Changing a nanobody against Deinococcus acyl-CoA-binding protein, step by step

The target, acyl-CoA-binding protein from Deinococcus (possibly one domain of it): MTPFEQAQLDVKTLTRKPGVPELLQLYALYKQGSLGDVQGDRPRGFDLAGGAKFDAWAALSGTPPEQAQEEYVALVMKLRAAELSVMD

The starting nanobody: QVQLQESGGGLVQAGGSLRLSCAASGSILNINDSDWDRQAPGKQRELVATILLFDFTLYADSVKGRFTISRDNAKNTVYLQMNSLKPEDTAVYYCNADALVRGELGEDYWGQGTQVTVSS

The site was mostly helical. It included a stretch of the target from Phe4 to Lys12, a loop carrying Lys17 and Pro18, a largely nonpolar run from Val20 to Tyr30, and Lys31, Ala49 and Lys53. Numbering runs sequentially along each chain and follows no antibody scheme.

All structures and effects here came from comparing computer predictions, and none was measured. Each step altered the template, meaning the best design up to that point.

The first step was R102K in CDR3, where the binder's Arg102 only grazed the target's Met1 and Glu5. The change was predicted to be neutral and was not kept. Lysine still brushed Glu5, so trading positive charges at this marginal contact apparently mattered little.

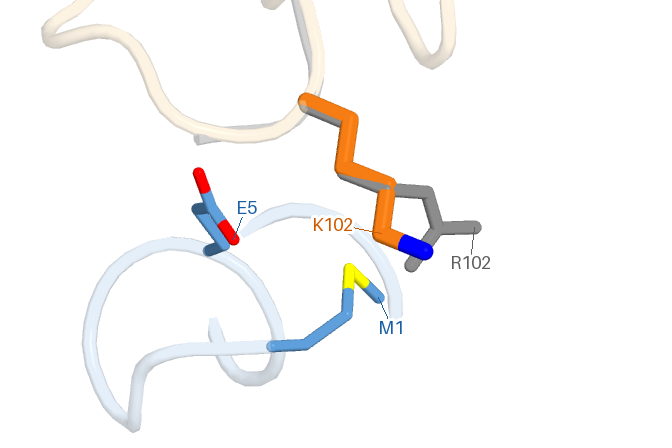
R102K beside the target's Met1 and Glu5, with the old side chain gray, the new one orange and target residues blue. Throughout, dashed lines are the polar contacts of just the one model drawn; some don't hold up in repeat predictions, and the text doesn't count them.

Next came L29F in CDR1, replacing a leucine in light contact with the target's Met1 and Leu9. Computed binding stayed level, and the template stood. The ring packed against Met1, Glu5 and Leu9, and the binder's Asn30 gained a hydrogen bond to target Gln8. However, the binder's Asn30 and Leu100 lost packing, which may have cancelled the gain.

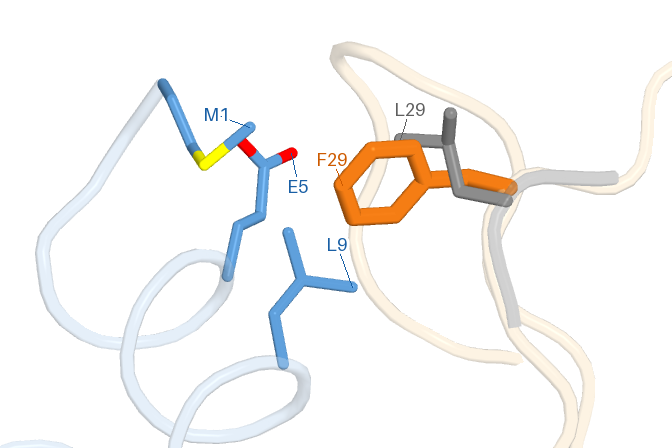
L29F with the target's Met1, Glu5 and Leu9.

The third step combined L58F, R102P, E104Q and E107R. The binder's Leu58 rested on target Ala49, Arg102 and Glu104 skimmed target Glu5, and Glu107 skimmed target Tyr30. The set was expected to make no real difference and was dropped. Phenylalanine found only the same alanine, and the CDR3 replacements remained peripheral.

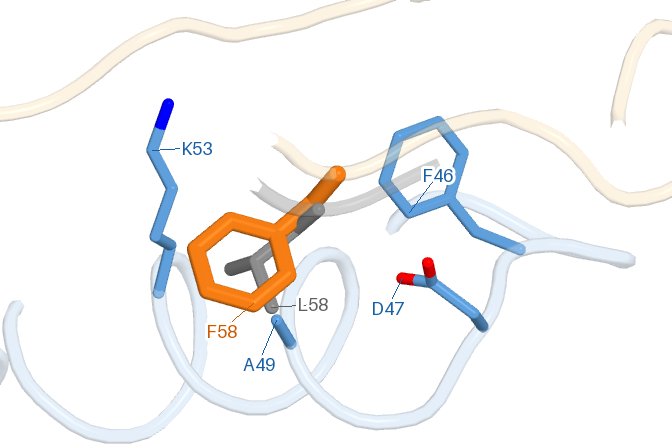
L58F with the target's Phe46, Asp47, Ala49 and Lys53.

D98L replaced a CDR3 aspartate that lay against the target's Tyr30 and Lys31 and formed a salt bridge with the lysine. The prediction was neutral, leaving the template unchanged. Leucine kept the packing without the charge pair, suggesting that nonpolar contact with the ring and the lysine's carbon chain could substitute for it.

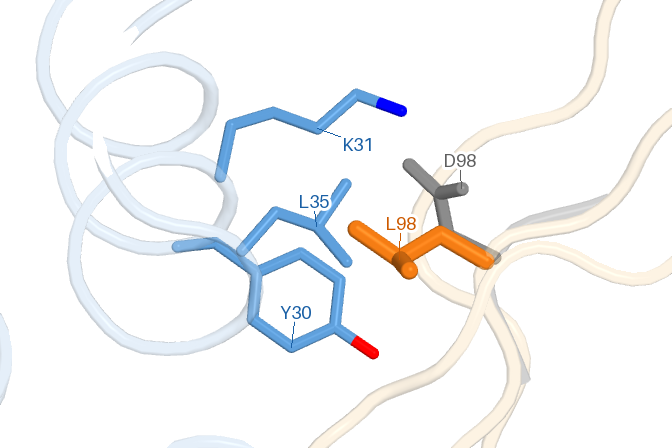
D98L with the target's Tyr30, Lys31 and Leu35.

The fifth step joined L29F and D98L to L52M and L105P. The binder's Leu29 and Asp98 had the contacts just described, Leu52 lay against target Lys53, and Leu105 lightly met target Phe4, Gly33, Ser34 and Gln69. Together they were predicted to stabilize the complex, and all four entered the template.

Phe29 again covered the target's Met1, Glu5 and Leu9, while Met52 reached target Leu24 and Tyr27. Leu98 spread over target Tyr30, Lys31, Ser34 and Leu35, with a backbone hydrogen bond to Tyr30, and Pro105 held no lasting contact. Broader nonpolar packing was a plausible cause, but no single change could be credited, and two had been neutral alone.

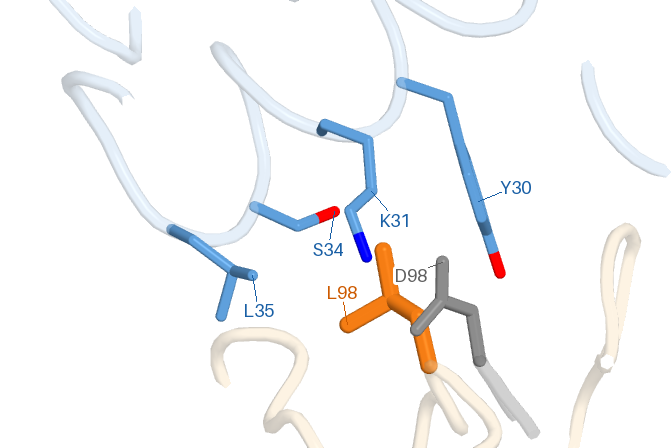
D98L with the target's Tyr30, Lys31, Ser34 and Leu35.

L100S followed, at a CDR3 leucine that leaned on target Tyr30. Computed binding went up, and the serine was carried forward. It hydrogen-bonded to target Gln8, while the binder's Phe29 gained packing on Gln8, Leu98 shifted toward target Tyr27, and Asp33 regained a salt bridge with target Lys53. The smaller side chain may have let its neighbours settle more closely.

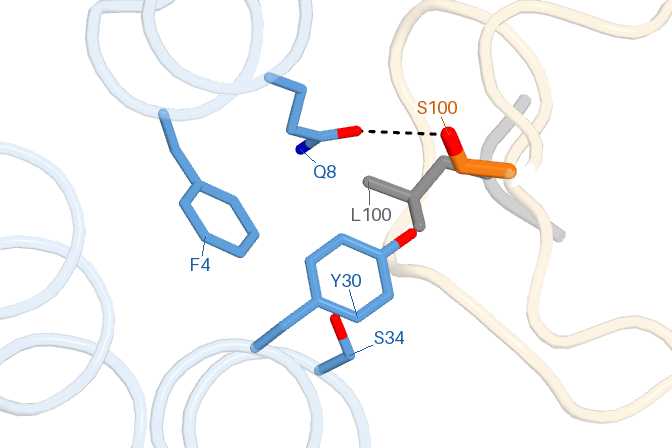
L100S with the target's Phe4, Gln8, Tyr30 and Ser34.

D33R reversed the charge of that CDR1 aspartate, which sat on target Tyr27 and paired with Lys53. This was expected to hurt and was discarded. Arginine kept the tyrosine contact but brought positive charge close to the target's Lys31 and Lys53, making repulsion a likely cause. The binder's Ile31 also lost its backbone hydrogen bond to target Lys12.

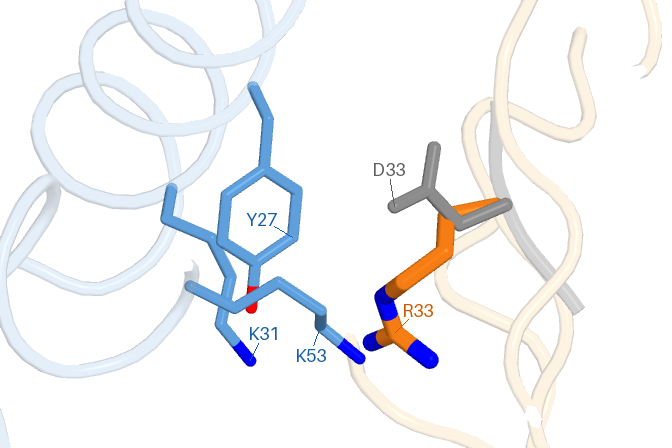
D33R with the target's Tyr27, Lys31 and Lys53.

The eighth step made D33A, E104H, P105L and E107R. Besides Asp33's contacts with target Tyr27 and Lys53, the binder's Pro105 lay on target Ser34, while Glu104 and Glu107 grazed target Glu5 and Leu35, respectively. The combination was predicted to be beneficial and became the template.

Ala33 stayed on Tyr27, the restored Leu105 packed against target Phe4 and Ser34, and His104 and Arg107 remained marginal. The binder's Phe54 and Phe56 added contacts with target Val11 and Leu24. Extra packing may have driven the gain, though the shares were not separated. Neither the Asp33 salt bridge nor the Ser100 hydrogen bond, also lost here, appeared essential.

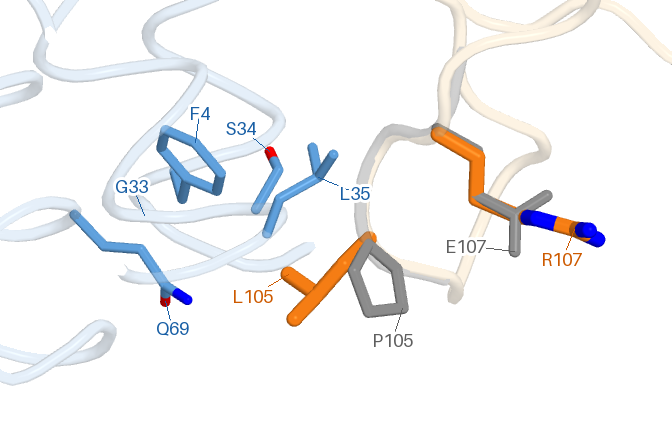
P105L and E107R with the target's Phe4, Gly33, Ser34, Leu35 and Gln69.

F29K, L53I, F56M and Y59I came next. The binder's Phe29 covered target Met1, Glu5, Gln8 and Leu9, and Leu53 met target Val11. Phe56 lay across target Val20, Leu23 and Leu24, and Tyr59 skimmed target Asp47 and Ala49. Computed binding went down, so the template stayed. Ile53 and Met56 preserved their packing and Ile59 remained peripheral, but Lys29 merely brushed target Lys12, and the binder's Asn30 let go of Gln8. Losing the ring at 29 was the likeliest cause, although it was not isolated.

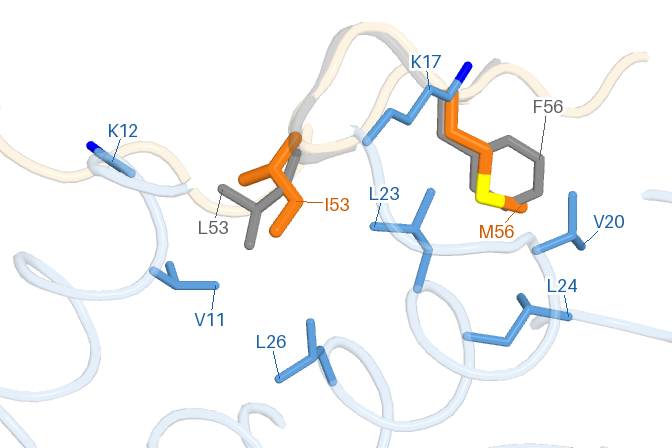
F56M and L53I with the target's Val11, Lys12, Lys17, Val20, Leu23, Leu24 and Leu26.

The tenth step comprised N32L, Y59N, L98N and D108N. The binder's Asn32 lay on target Tyr30, Tyr59 was near target Asp47 and Ala49, Leu98 spanned target Tyr27, Tyr30 and Lys31, and Asp108 paired with Lys31. The set was predicted to be strongly deleterious and was rejected. Leu32 added Tyr27 and Asn98 hydrogen-bonded to Tyr30, but Asn98 left Tyr27 and Lys31, and Asn108 could form no salt bridge. Giving up both packing and charge pairing at Lys31 may explain much of the loss.

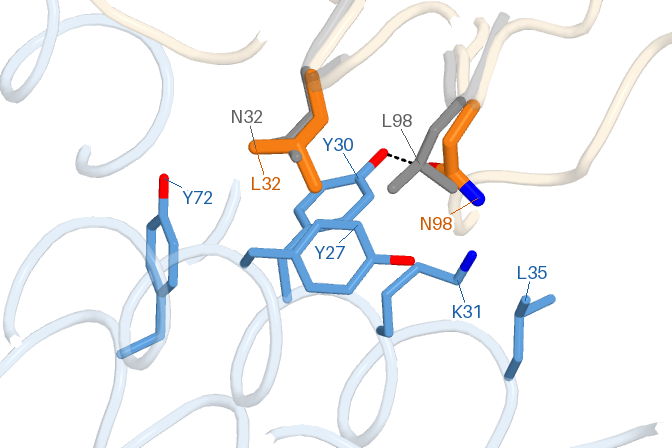
L98N and N32L with the target's Tyr27, Tyr30, Lys31, Leu35 and Tyr72.

D55N neutralized a CDR2 aspartate at the edge of target Lys17. Computed binding was essentially unmoved, and the change was not adopted. Asparagine made the same faint contact, so the charge had probably contributed little.

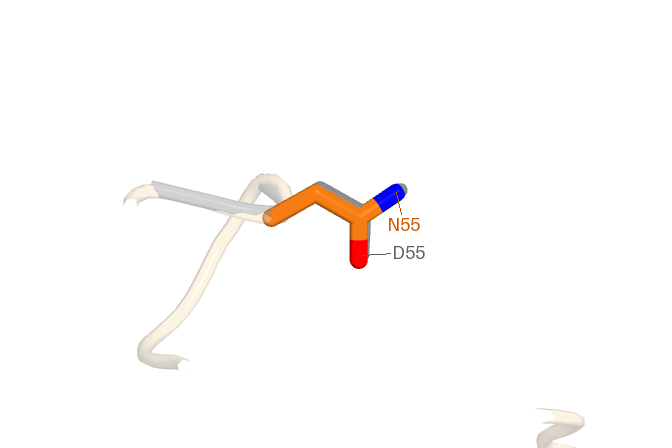
D55N, with no target residue near enough to be drawn.

Then came D35R, F56L, S100D and D108L. The binder's Asp35 and Asp108 formed salt bridges with target Lys53 and Lys31, respectively. Phe56 covered target Val20, Leu23 and Leu24, and Ser100 lightly touched target Gln8 and Tyr30. These changes were predicted to destabilize the complex severely and were abandoned. The variant could not be placed reliably on the target, so its contacts were unknown. Removing the lysines' acidic partners and putting arginine near Lys53 offered a plausible explanation.

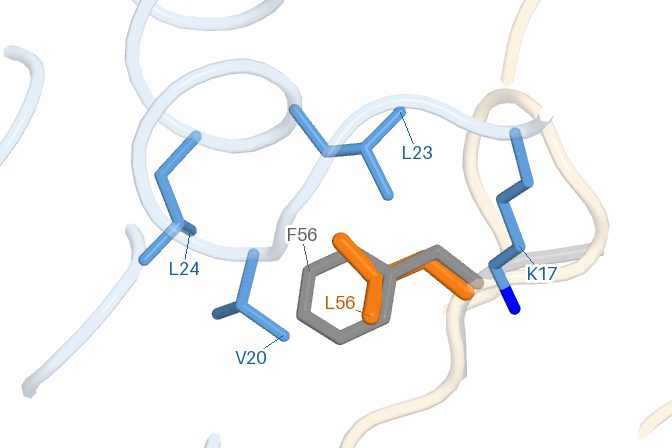
F56L, with the variant laid onto the earlier design's pose, beside the target's Lys17, Val20, Leu23 and Leu24.

M52W enlarged a CDR2 methionine that touched the target's Leu24, Tyr27 and Lys53. It was expected to hurt, and methionine was retained. Tryptophan kept those contacts and added Leu23, but the binder's Thr50 lost its hydrogen bond to Lys53 and Phe56 came off Leu24. The rigid ring system probably crowded its neighbours.

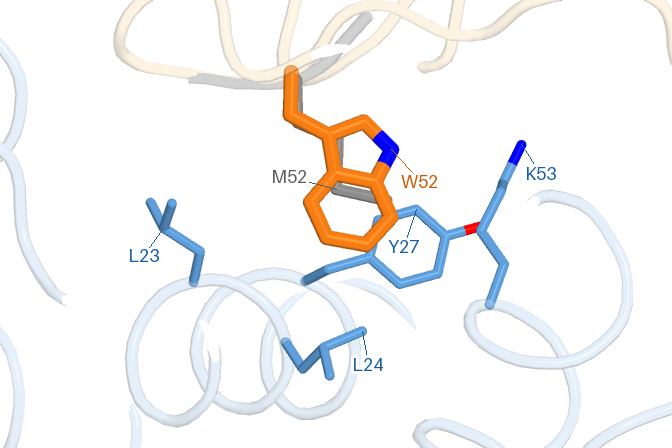
M52W with the target's Leu23, Leu24, Tyr27 and Lys53.

The fourteenth step made N30K, A33I, T50I and L53Y. The binder's Asn30 hydrogen-bonded to target Gln8 and Lys12, and Thr50 to target Lys53, while Ala33 and Leu53 rested on target Tyr27 and Val11. Computed binding fell sharply, and the template held. No trustworthy binding arrangement emerged. Lost hydrogen bonds, a new lysine near Lys12 and added bulk were all possible causes that could not be told apart.

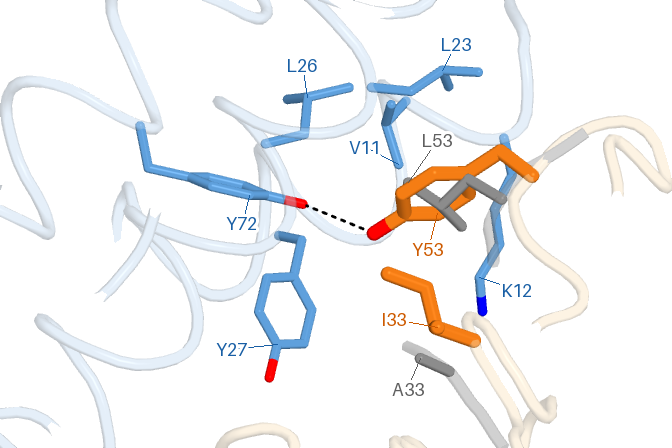
L53Y and A33I with the target's Val11, Lys12, Leu23, Leu26, Tyr27 and Tyr72.

V101P, R102E, H104R and R107Q all fell in CDR3. The binder's Arg102 now formed a salt bridge with target Glu5, which Val101 and His104 grazed, and Arg107 grazed target Leu35. The set was predicted to be neutral and was not kept. Positions 101, 102 and 104 lost steady contact, Gln107 stayed marginal, and the binder's Ser100 gained hydrogen bonds to target Tyr30. Either these compensated or the loop tip contributed little.

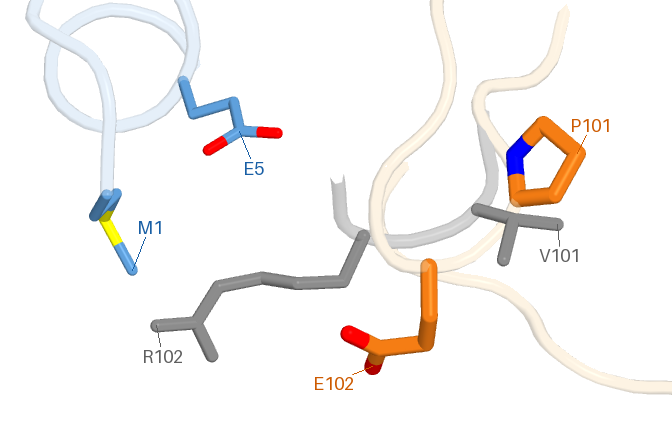
R102E and V101P with the target's Met1 and Glu5.

The next step combined F29S, N32Y, L98D and G106P. The binder's Phe29 covered the target patch from Met1 to Leu9, Asn32 lay on target Tyr30, Leu98 spanned target Tyr27, Tyr30 and Lys31, and Gly106 skimmed target Tyr30, Ser34 and Leu35. This was expected to hurt badly and was discarded. Tyr32 and Pro106 each packed on target Gln8 and Tyr30, and Asp98 paired with Lys31, but Ser29 lost contact and the binder's Asn30 again left Gln8. Since aspartate and leucine had earlier been comparable at 98, suspicion fell on the missing ring or on crowding around Gln8.

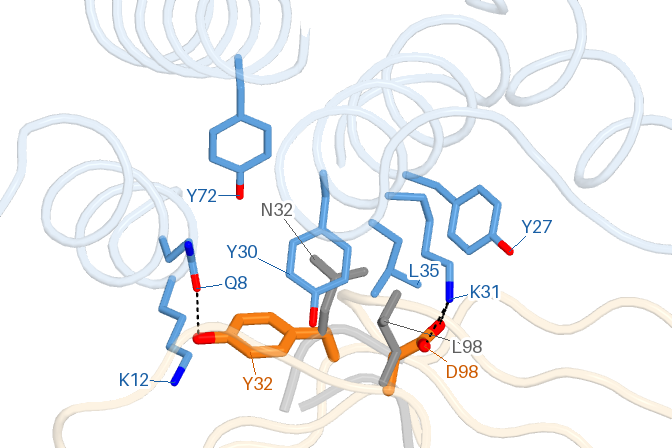
L98D and N32Y with the target's Gln8, Lys12, Tyr27, Tyr30, Lys31, Leu35 and Tyr72.

L53V, F56I, R102Y and L105V were then made together. The binder's Leu53 met target Val11, Phe56 covered target Val20, Leu23 and Leu24, Arg102 paired with target Glu5, and Leu105 lay on target Phe4 and Ser34. Computed binding dropped steeply, and none was kept. Val53 lost Val11, Ile56 lost Val20 and Leu24, Val105 lost Phe4, and Tyr102 moved to target Met1. The binder's Met52 also shed its packing. The shorter, branched side chains probably could not reach their nonpolar partners, and new hydrogen bonds elsewhere did not compensate.

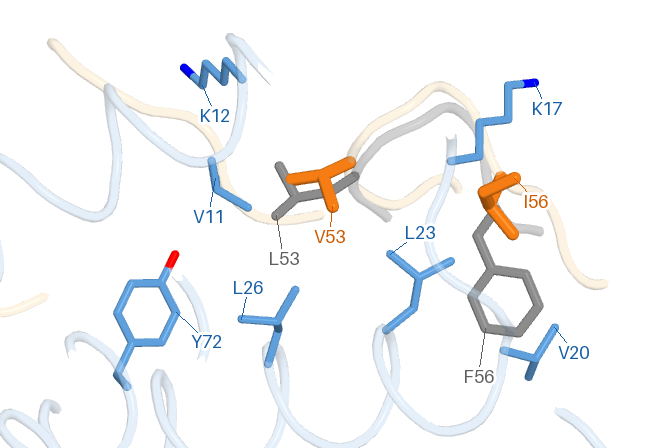
F56I and L53V with the target's Val11, Lys12, Lys17, Val20, Leu23, Leu26 and Tyr72.

The best design overall was the template from the eighth step, carrying L29F, D33A, L52M, D98L, L100S, E104H and E107R, with position 105 back at leucine. It had a confidently modelled interface and was predicted to bind far better than the starting nanobody.

Its sequence: QVQLQESGGGLVQAGGSLRLSCAASGSIFNINASDWDRQAPGKQRELVATIMLFDFTLYADSVKGRFTISRDNAKNTVYLQMNSLKPEDTAVYYCNALASVRGHLGRDYWGQGTQVTVSS

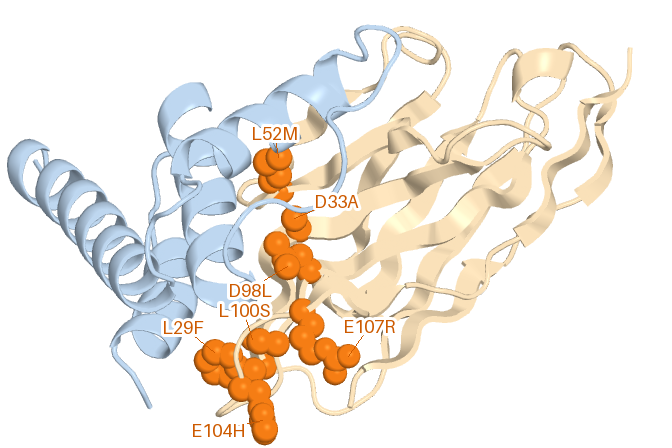
The whole final complex, with the target pale blue, the binder pale orange and side chains that differ from the start as orange spheres.

The predictions favored broad nonpolar coverage of this target, although much of the evidence came from grouped changes. On the binder, that meant phenylalanine at 29 over target Met1 and Leu9, flexible methionine at 52 against target Leu24 and Tyr27, and leucines at 98 and 105 against target Tyr30 and Phe4. Leu53, Phe54 and Phe56 covered the target from Val11 to Leu24. Small side chains suited binder positions 33 and 100.

The favored designs also kept polar partners for the target's exposed groups: Asn30 for target Gln8 and Lys12, Asp35 and Thr50 for target Lys53, and Asp108 for target Lys31. Binder positions 55, 101, 102, 104 and 107 appeared tolerant. The predictions argued against positive charge near the target's Lys31 and Lys53, tryptophan at 52, and combinations that removed the ring at 29, stripped away Asp35 or Asp108, or shortened the side chains at 53, 56 and 105.